Biochemist: The target is a chromosomal phosphoglycolate phosphatase from Bacillota, possibly one domain of it: MNIDSIIFDLDGTLWDSTEGVLESWNQTMEKFSEIRKELTVEDIKGVMGLTIEDIAVKLFPDLDDRQRLNIIKQCCEDECKLLEVKGGVLFPKLEEVLKELSKKYKLFIVSNCQCGYIEAFFKAHKLEEYFVDFENPGRTGLTKGENIKLVMERNNLKSSIYVGDTAGDQKAAKVAGIPFIYARYGFGEVNEYDYIMDSFEELLEIV

The starting nanobody is: QVQLQESGGGLVQPGGSLRLSCAASGTTVSETSMGWYRQAPGKERELVASIMRGGTILYAESVEGRFTISRDNVKNTLYLQMNSLKPEDTAMYYCRDKLRMSWGQGTQVTVSS

This is the structural model for those sequences.
Amino acid sequence: MNIDSIIFDLDGTLWDSTEGVLESWNQTMEKFSEIRKELTVEDIKGVMGLTIEDIAVKLFPDLDDRQRLNIIKQCCEDECKLLEVKGGVLFPKLEEVLKELSKKYKLFIVSNCQCGYIEAFFKAHKLEEYFVDFENPGRTGLTKGENIKLVMERNNLKSSIYVGDTAGDQKAAKVAGIPFIYARYGFGEVNEYDYIMDSFEELLEIV
Amino acid sequence: QVQLQESGGGLVQPGGSLRLSCAASGTTVSETSMGWYRQAPGKERELVASIMRGGTILYAESVEGRFTISRDNVKNTLYLQMNSLKPEDTAMYYCRDKLRMSWGQGTQVTVSS
Repeated sequence: MNIDSIIFDLDGTLWDSTEGVLESWNQTMEKFSEIRKELTVEDIKGVMGLTIEDIAVKLFPDLDDRQRLNIIKQCCEDECKLLEVKGGVLFPKLEEVLKELSKKYKLFIVSNCQCGYIEAFFKAHKLEEYFVDFENPGRTGLTKGENIKLVMERNNLKSSIYVGDTAGDQKAAKVAGIPFIYARYGFGEVNEYDYIMDSFEELLEIV
Repeated sequence: QVQLQESGGGLVQPGGSLRLSCAASGTTVSETSMGWYRQAPGKERELVASIMRGGTILYAESVEGRFTISRDNVKNTLYLQMNSLKPEDTAMYYCRDKLRMSWGQGTQVTVSS
């Protein structure tokens, strides 16, 4: 494969943060009297990869927009604090594979998250050294596909591939005009992809 | 060809300060992701601080609040201000251009009473 770079989604592709996010969000929501719901693992998995606005609508349909955004913004802030300490569950052999890939390819993260989330991943797991750059809508206000293009342009990348686990990831790769590797072990179901893998280690055979 | 030249290392007492410099040529410090890394004897090289092309700054927890990374685009130089130095900060410090996958030669910092 003639590529110079690999761009990754984060949740469901590099780590599973579900437990930490669930714990953090339920703790945060105890602070809001208008909330009578305790979130489940299924609730968190069902919103992974969505924008913060879409998550708020899906989880709190009975609240108005201002209430939704206030609660979810606090949830996102609190989750970064918890995750940078506790970390998530890295998919098997993650660091070993990243180390090998970084010898041949420039590595990046583009994820639909708020500021601080990717930094928490790096801090908890000490993985920053493997990645050249990263981006998210919390900093740019751009869609995932637009952020992929932005990272490619500002780093002078000639040929990239995107690795993700949801239909939103596939659409983002299509917007950016690059091939898509579907991480089937993640959270989503995807029907259109250029390559598929059932473990992170399989990436070494694909690229 | 990227060239990174570190300077400013030396011997200091605990609680002291040093400022490391990394003069760059063949690359522009504002147009790449840059970082400072360190390696103590018998240990793996570790992140100290990095600044991404987009401006996001990361610090290792062990140095946060004590060290400050910055760059001077006019001098094309990356800096590391190190305050409140501790014996465990003793290491060889390396400048890195992450996009060009290039390392400097390193500068020794020794913190000893």

How does it sit?

Structural biologist: All structures and binding effects here are computed, not measured. Numbering is sequential along each chain rather than by antibody convention. In CDR2, M52, T56 and L58 cover target E119, F122, E128 and F134. In CDR3, K98 forms a salt bridge with target E128, while L99 rests against target K106, V132 and N155. This design is our first reference.

Biochemist: What do the substitutions T56I, Y59Q and K98M do?

Structural biologist: The variant greatly underperforms in silico, with no reliable pose. Methionine cannot reproduce K98's salt bridge or its hydrogen bond to the target F131 backbone, which may contribute.

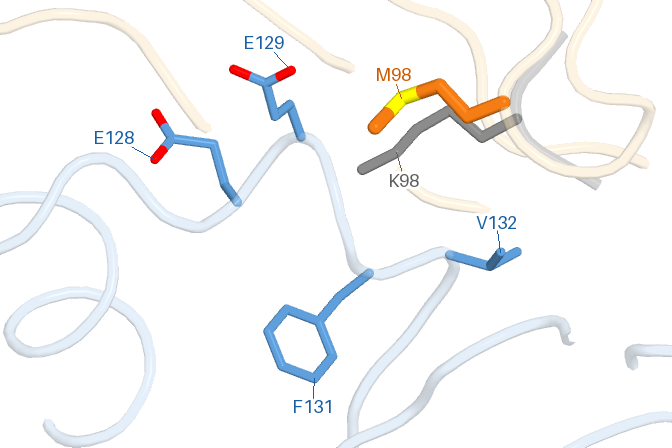
K98M near target E128 and F131, with the old side chain gray, the new one orange and target residues blue. In every panel, a dashed line is a polar contact in that particular model; some don't hold up in repeat predictions, and the text doesn't count them.

Biochemist: And G54L, L58G and L99I?

Structural biologist: They underperform badly, and placement becomes uncertain. Glycine removes the side chain lying against target E119 and F122, while isoleucine reshapes CDR3's contact surface.

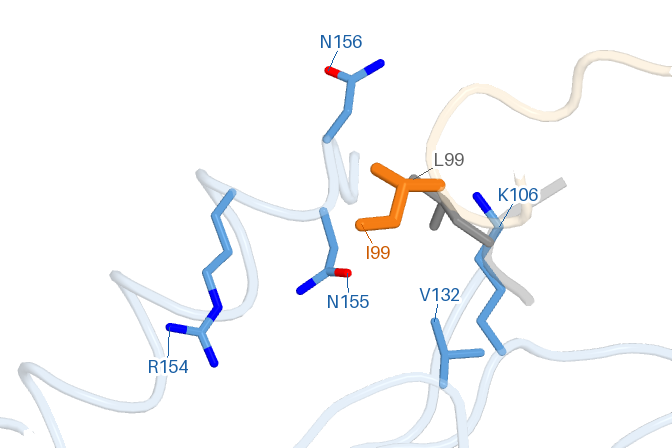
L99I beside target K106, V132 and N155.

Biochemist: What about L58I with L99A?

Structural biologist: This pair falls far below the reference, without a dependable pose. Alanine probably cannot span L99's site, and isoleucine branches closer to the backbone than L58 does.

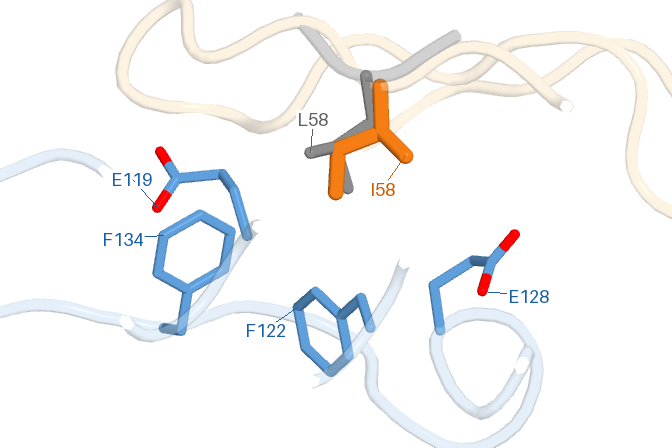
L58I with target E119, F122 and E128.

Biochemist: How do R53M, G54F and L58S fare?

Structural biologist: About level in silico, so the reference stays. M53 still touches target R154 but loses the hydrogen bond to its backbone. F54 leans on target R139 and R154, while S58 meets target E128 instead of E119 and F122. Gains may offset losses.

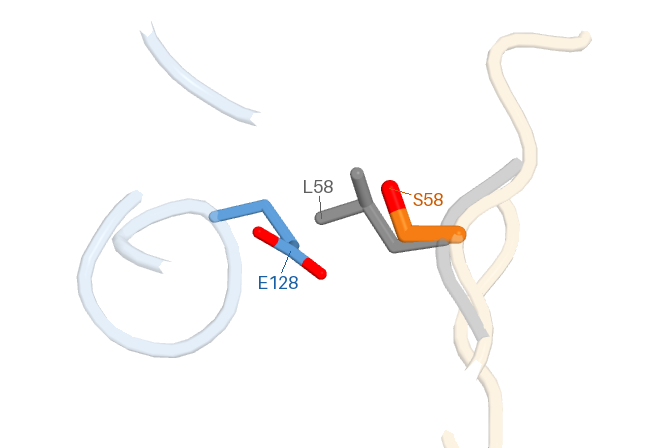
L58S near target E128, with the old binder laid onto the new pose.

Biochemist: S50T and L99V?

Structural biologist: They underperform heavily, leaving no trustworthy pose. Threonine's extra methyl might disturb S50's hydrogen bond to target E128, and valine has less reach than leucine.

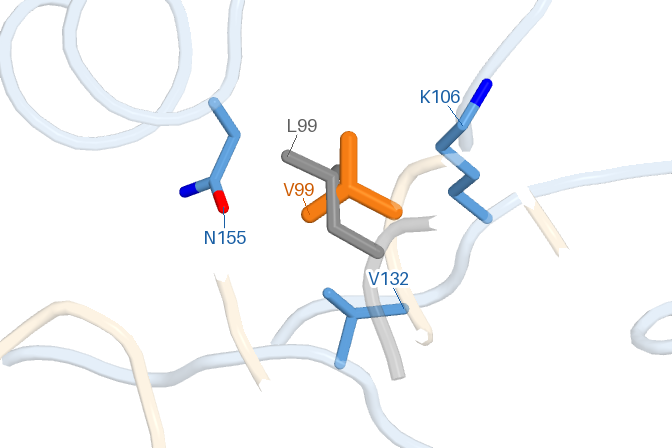
L99V beside target K106, V132 and N155.

Biochemist: What happens with S33L and K98M?

Structural biologist: Predicted binding drops sharply, and the pose is unresolved. S33 in CDR1 and K98 hydrogen-bond to the target backbone at V132 and F131, respectively. Neither replacement side chain can donate such a bond.

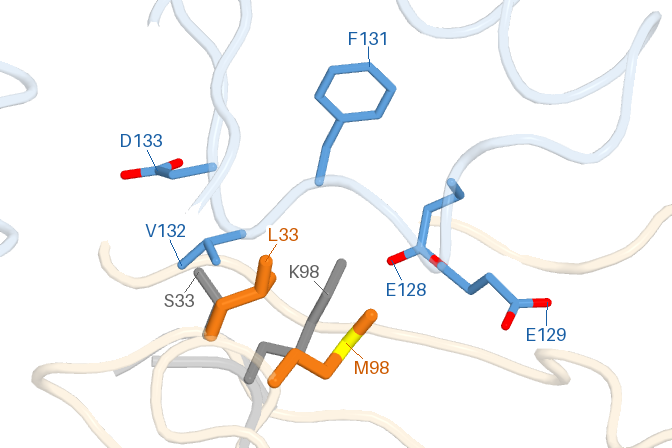
K98M and S33L near target F131 and V132, with the variant laid onto the earlier pose.

Biochemist: And G54S with Y59W?

Structural biologist: That roughly matches the reference and is not kept. S54 only grazes target R139, which the G54 backbone hydrogen-bonds to. W59 makes no lasting contact, suggesting its larger ring adds little.

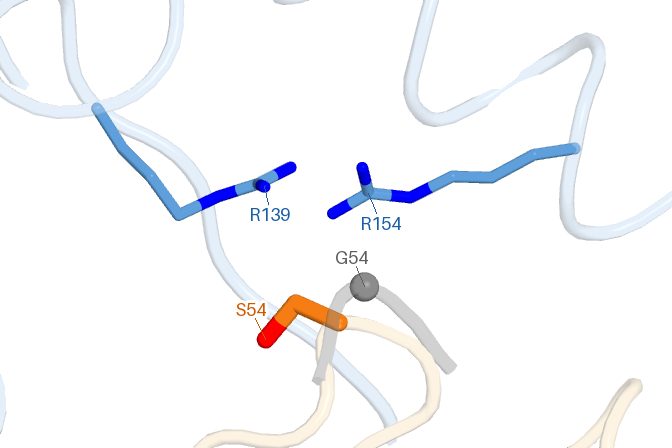
G54S with target R139 and R154.

Biochemist: What of G54L, L58F and Y59F?

Structural biologist: This variant outperforms in silico and becomes the reference. L54 lies against target R139, and F58 against target F122 and E128, while F59 has no stable partner. M52 also gains target F122 and F131. Added nonpolar packing may outweigh losing binder E64's salt bridge to target K123.

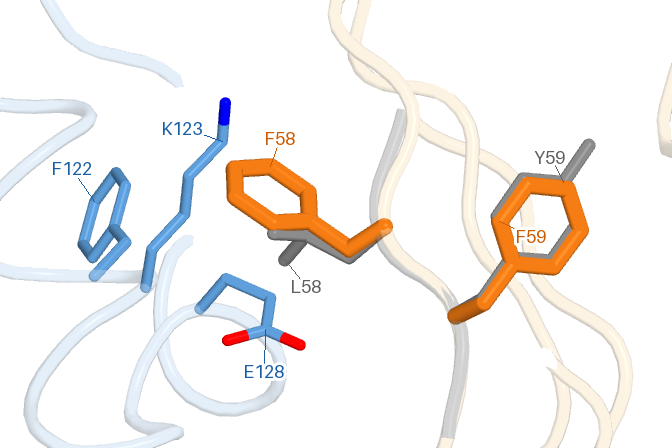
L58F and Y59F near target F122, K123 and E128, with the old binder laid onto the new pose.

Biochemist: From there, R53S and L99M?

Structural biologist: They underperform by a wide margin, with no convincing pose. Serine is probably too short for R53's contacts with target D133 and R154, and flexible methionine may fill L99's site less snugly.

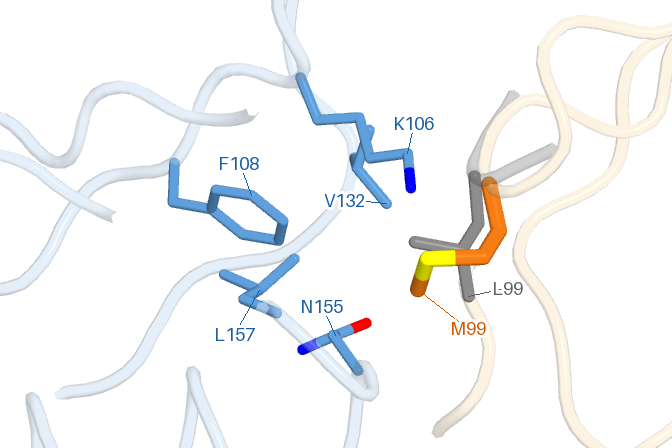
L99M among target K106, V132 and N155.

Biochemist: How about E31R with M52F?

Structural biologist: The pair greatly outperforms in silico, and both carry forward. F52 retains methionine's contacts with target F122, F131 and F134 and adds E128, V132 and D133. R31, like the glutamate before it, makes no persistent contact. A broad ring suiting this aromatic patch is the likelier explanation, though no variant isolates it.

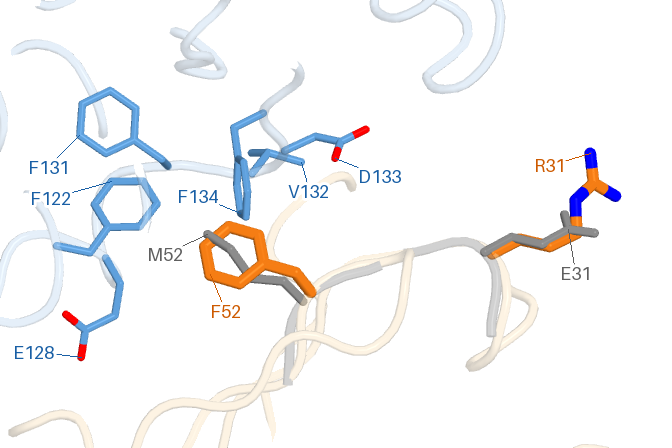
M52F and E31R with target F122, F131, V132 and F134.

Biochemist: F52R, K98R and L99Y?

Structural biologist: These severely underperform the new reference and cannot be placed reliably. F52R brings charge to the aromatic patch, while the larger CDR3 side chains may crowd their sites.

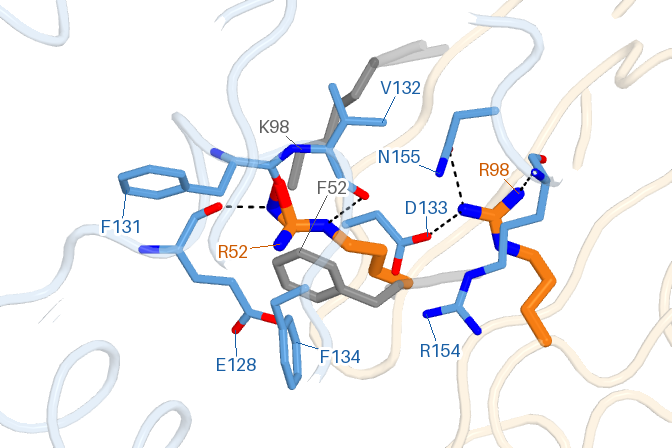
F52R and K98R near target E128, F131 and F134.

Biochemist: What about F52I, R53H and K98E?

Structural biologist: Another steep predicted loss, without a credible pose. The F52 ring disappears, and glutamate cannot donate K98's hydrogen bonds to the target backbone. Target E128 may also repel it.

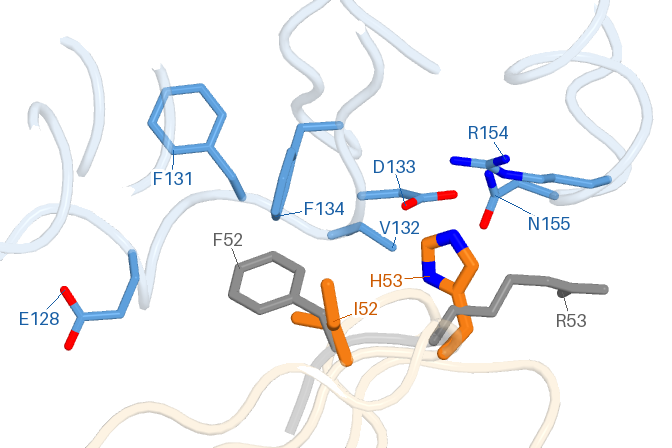
F52I and R53H near target D133, F134 and R154, with the variant laid onto the earlier pose.

Biochemist: And R53I, L54H and F58L?

Structural biologist: Together they outperform in silico, giving a new reference. I53 rests on target D133 and R154, giving up a hydrogen bond but removing a positive charge beside that arginine. H54 keeps leucine's contact with target R139, reaches F134 and R154, and hydrogen-bonds to the F134 backbone. L58 retains the ring's partners. Reduced repulsion and the new bond could both help.

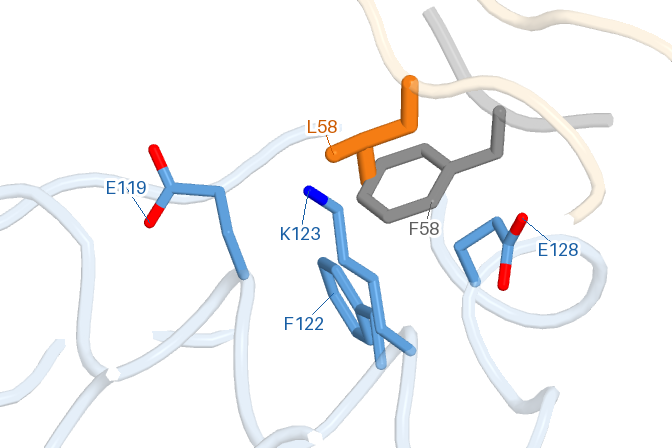
F58L beside target E119, F122 and E128.

Biochemist: What do F52D and L99F do?

Structural biologist: They strongly underperform, and the pose changes. D52 forms a salt bridge with target K106, while F99 takes over F52's site on target V132, D133 and F134. That patch seems to favor a ring.

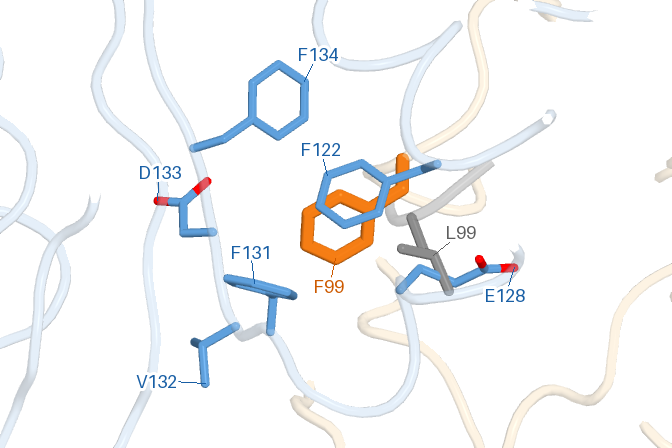
L99F near target F122, V132 and F134, with the old binder laid onto the new pose.

Biochemist: F52I with L58F?

Structural biologist: This variant underperforms in silico. I52 keeps target D133 but loses V132 and F134. F58 reaches target F134, apparently without compensating.

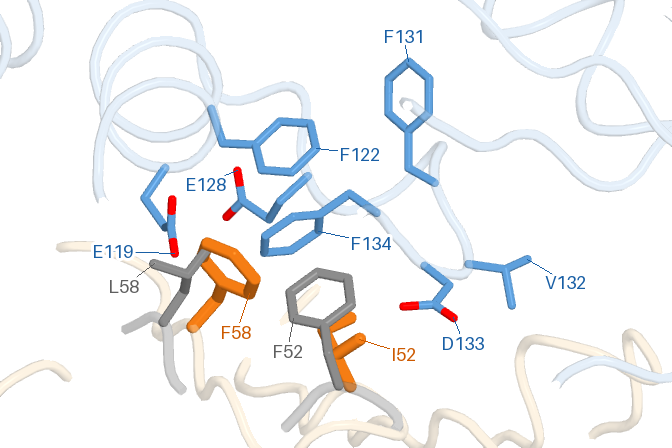
L58F and F52I with target F122, D133 and F134.

Biochemist: How do L58I and L99I compare?

Structural biologist: They underperform greatly. I58 loses target E119, and I99 trades packing against target K106 for a backbone hydrogen bond. K98 also loses its bond to the target E128 backbone. Since leucine and isoleucine are isomers, shape appears to matter beyond hydrophobicity.

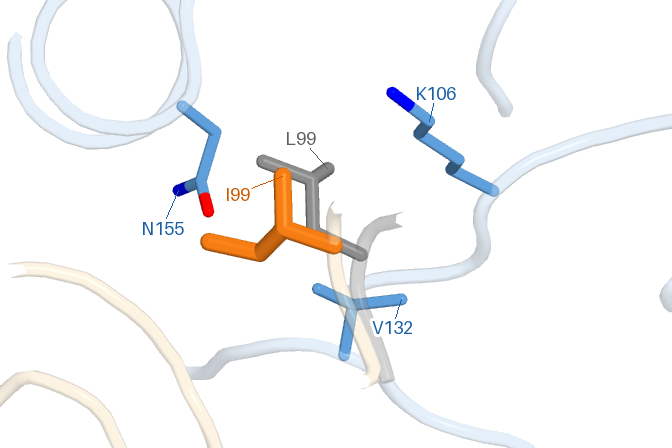
L99I near target K106, V132 and N155.

Biochemist: And H54N with L99T?

Structural biologist: Predicted binding weakens. N54 preserves the hydrogen bond to the target F134 backbone but no longer packs against F134 or R154. T99 keeps only target V132. The smaller side chains probably cover too little surface.

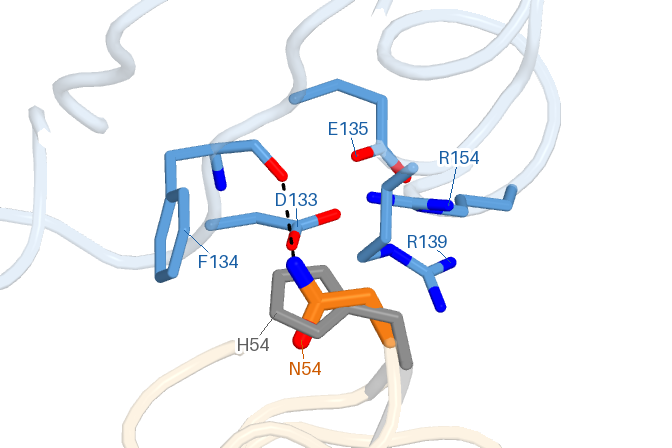
H54N beside target F134, R139 and R154.

Biochemist: What about S33R and L99N?

Structural biologist: They underperform heavily in silico. R33 exchanges serine's bond to target V132 for bonds to the E128 and F131 backbone, plus a salt bridge with E129. N99 hydrogen-bonds to target K106 and N155 instead of packing there. K98 loses its bond to target E128, so the new polar contacts may simply displace better ones.

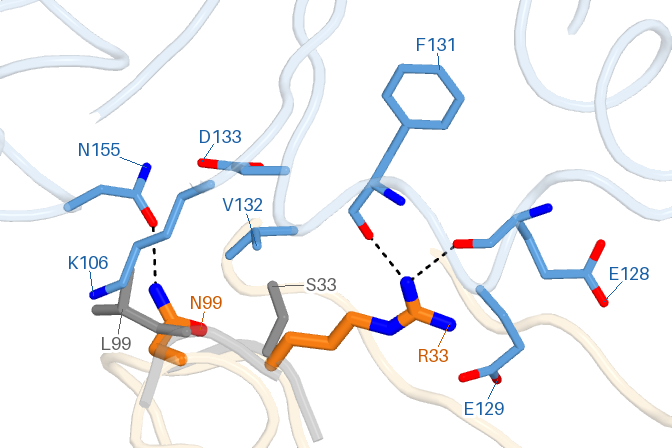
L99N and S33R with target K106, E129, V132 and N155.

Biochemist: Which design is best overall?

Structural biologist: The one carrying E31R, M52F, R53I, G54H and Y59F, with leucine restored at 58. It far outperforms the start in silico and has a confidently predicted interface: QVQLQESGGGLVQPGGSLRLSCAASGTTVSRTSMGWYRQAPGKERELVASIFIHGTILFAESVEGRFTISRDNVKNTLYLQMNSLKPEDTAMYYCRDKLRMSWGQGTQVTVSS

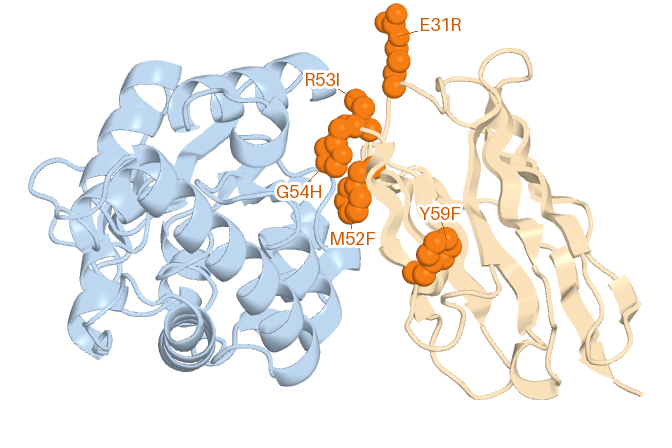
The whole final complex, with the target pale blue, the binder pale orange and side chains differing from the start as orange spheres.

Biochemist: So what does this target want from a binder?

Structural biologist: Substitutions come in groups here, so individual preferences are inferences. In CDR2, the predictions favor an aromatic ring at 52 against target V132, D133 and F134, and an uncharged, hydrophobic residue at 53 beside target R154. Histidine at 54 offers both packing and a hydrogen bond to the target backbone, while leucine or phenylalanine at 58 covers target F122.

They also favor keeping S33 and K98 for hydrogen bonds to the target backbone, and L99 against target K106, V132 and N155. Every variant altering binder position 98 or 99 underperforms, even with conservative replacements. Avoid those changes, along with charge or isoleucine at 52, and be wary of trading close packing for extra polar contacts.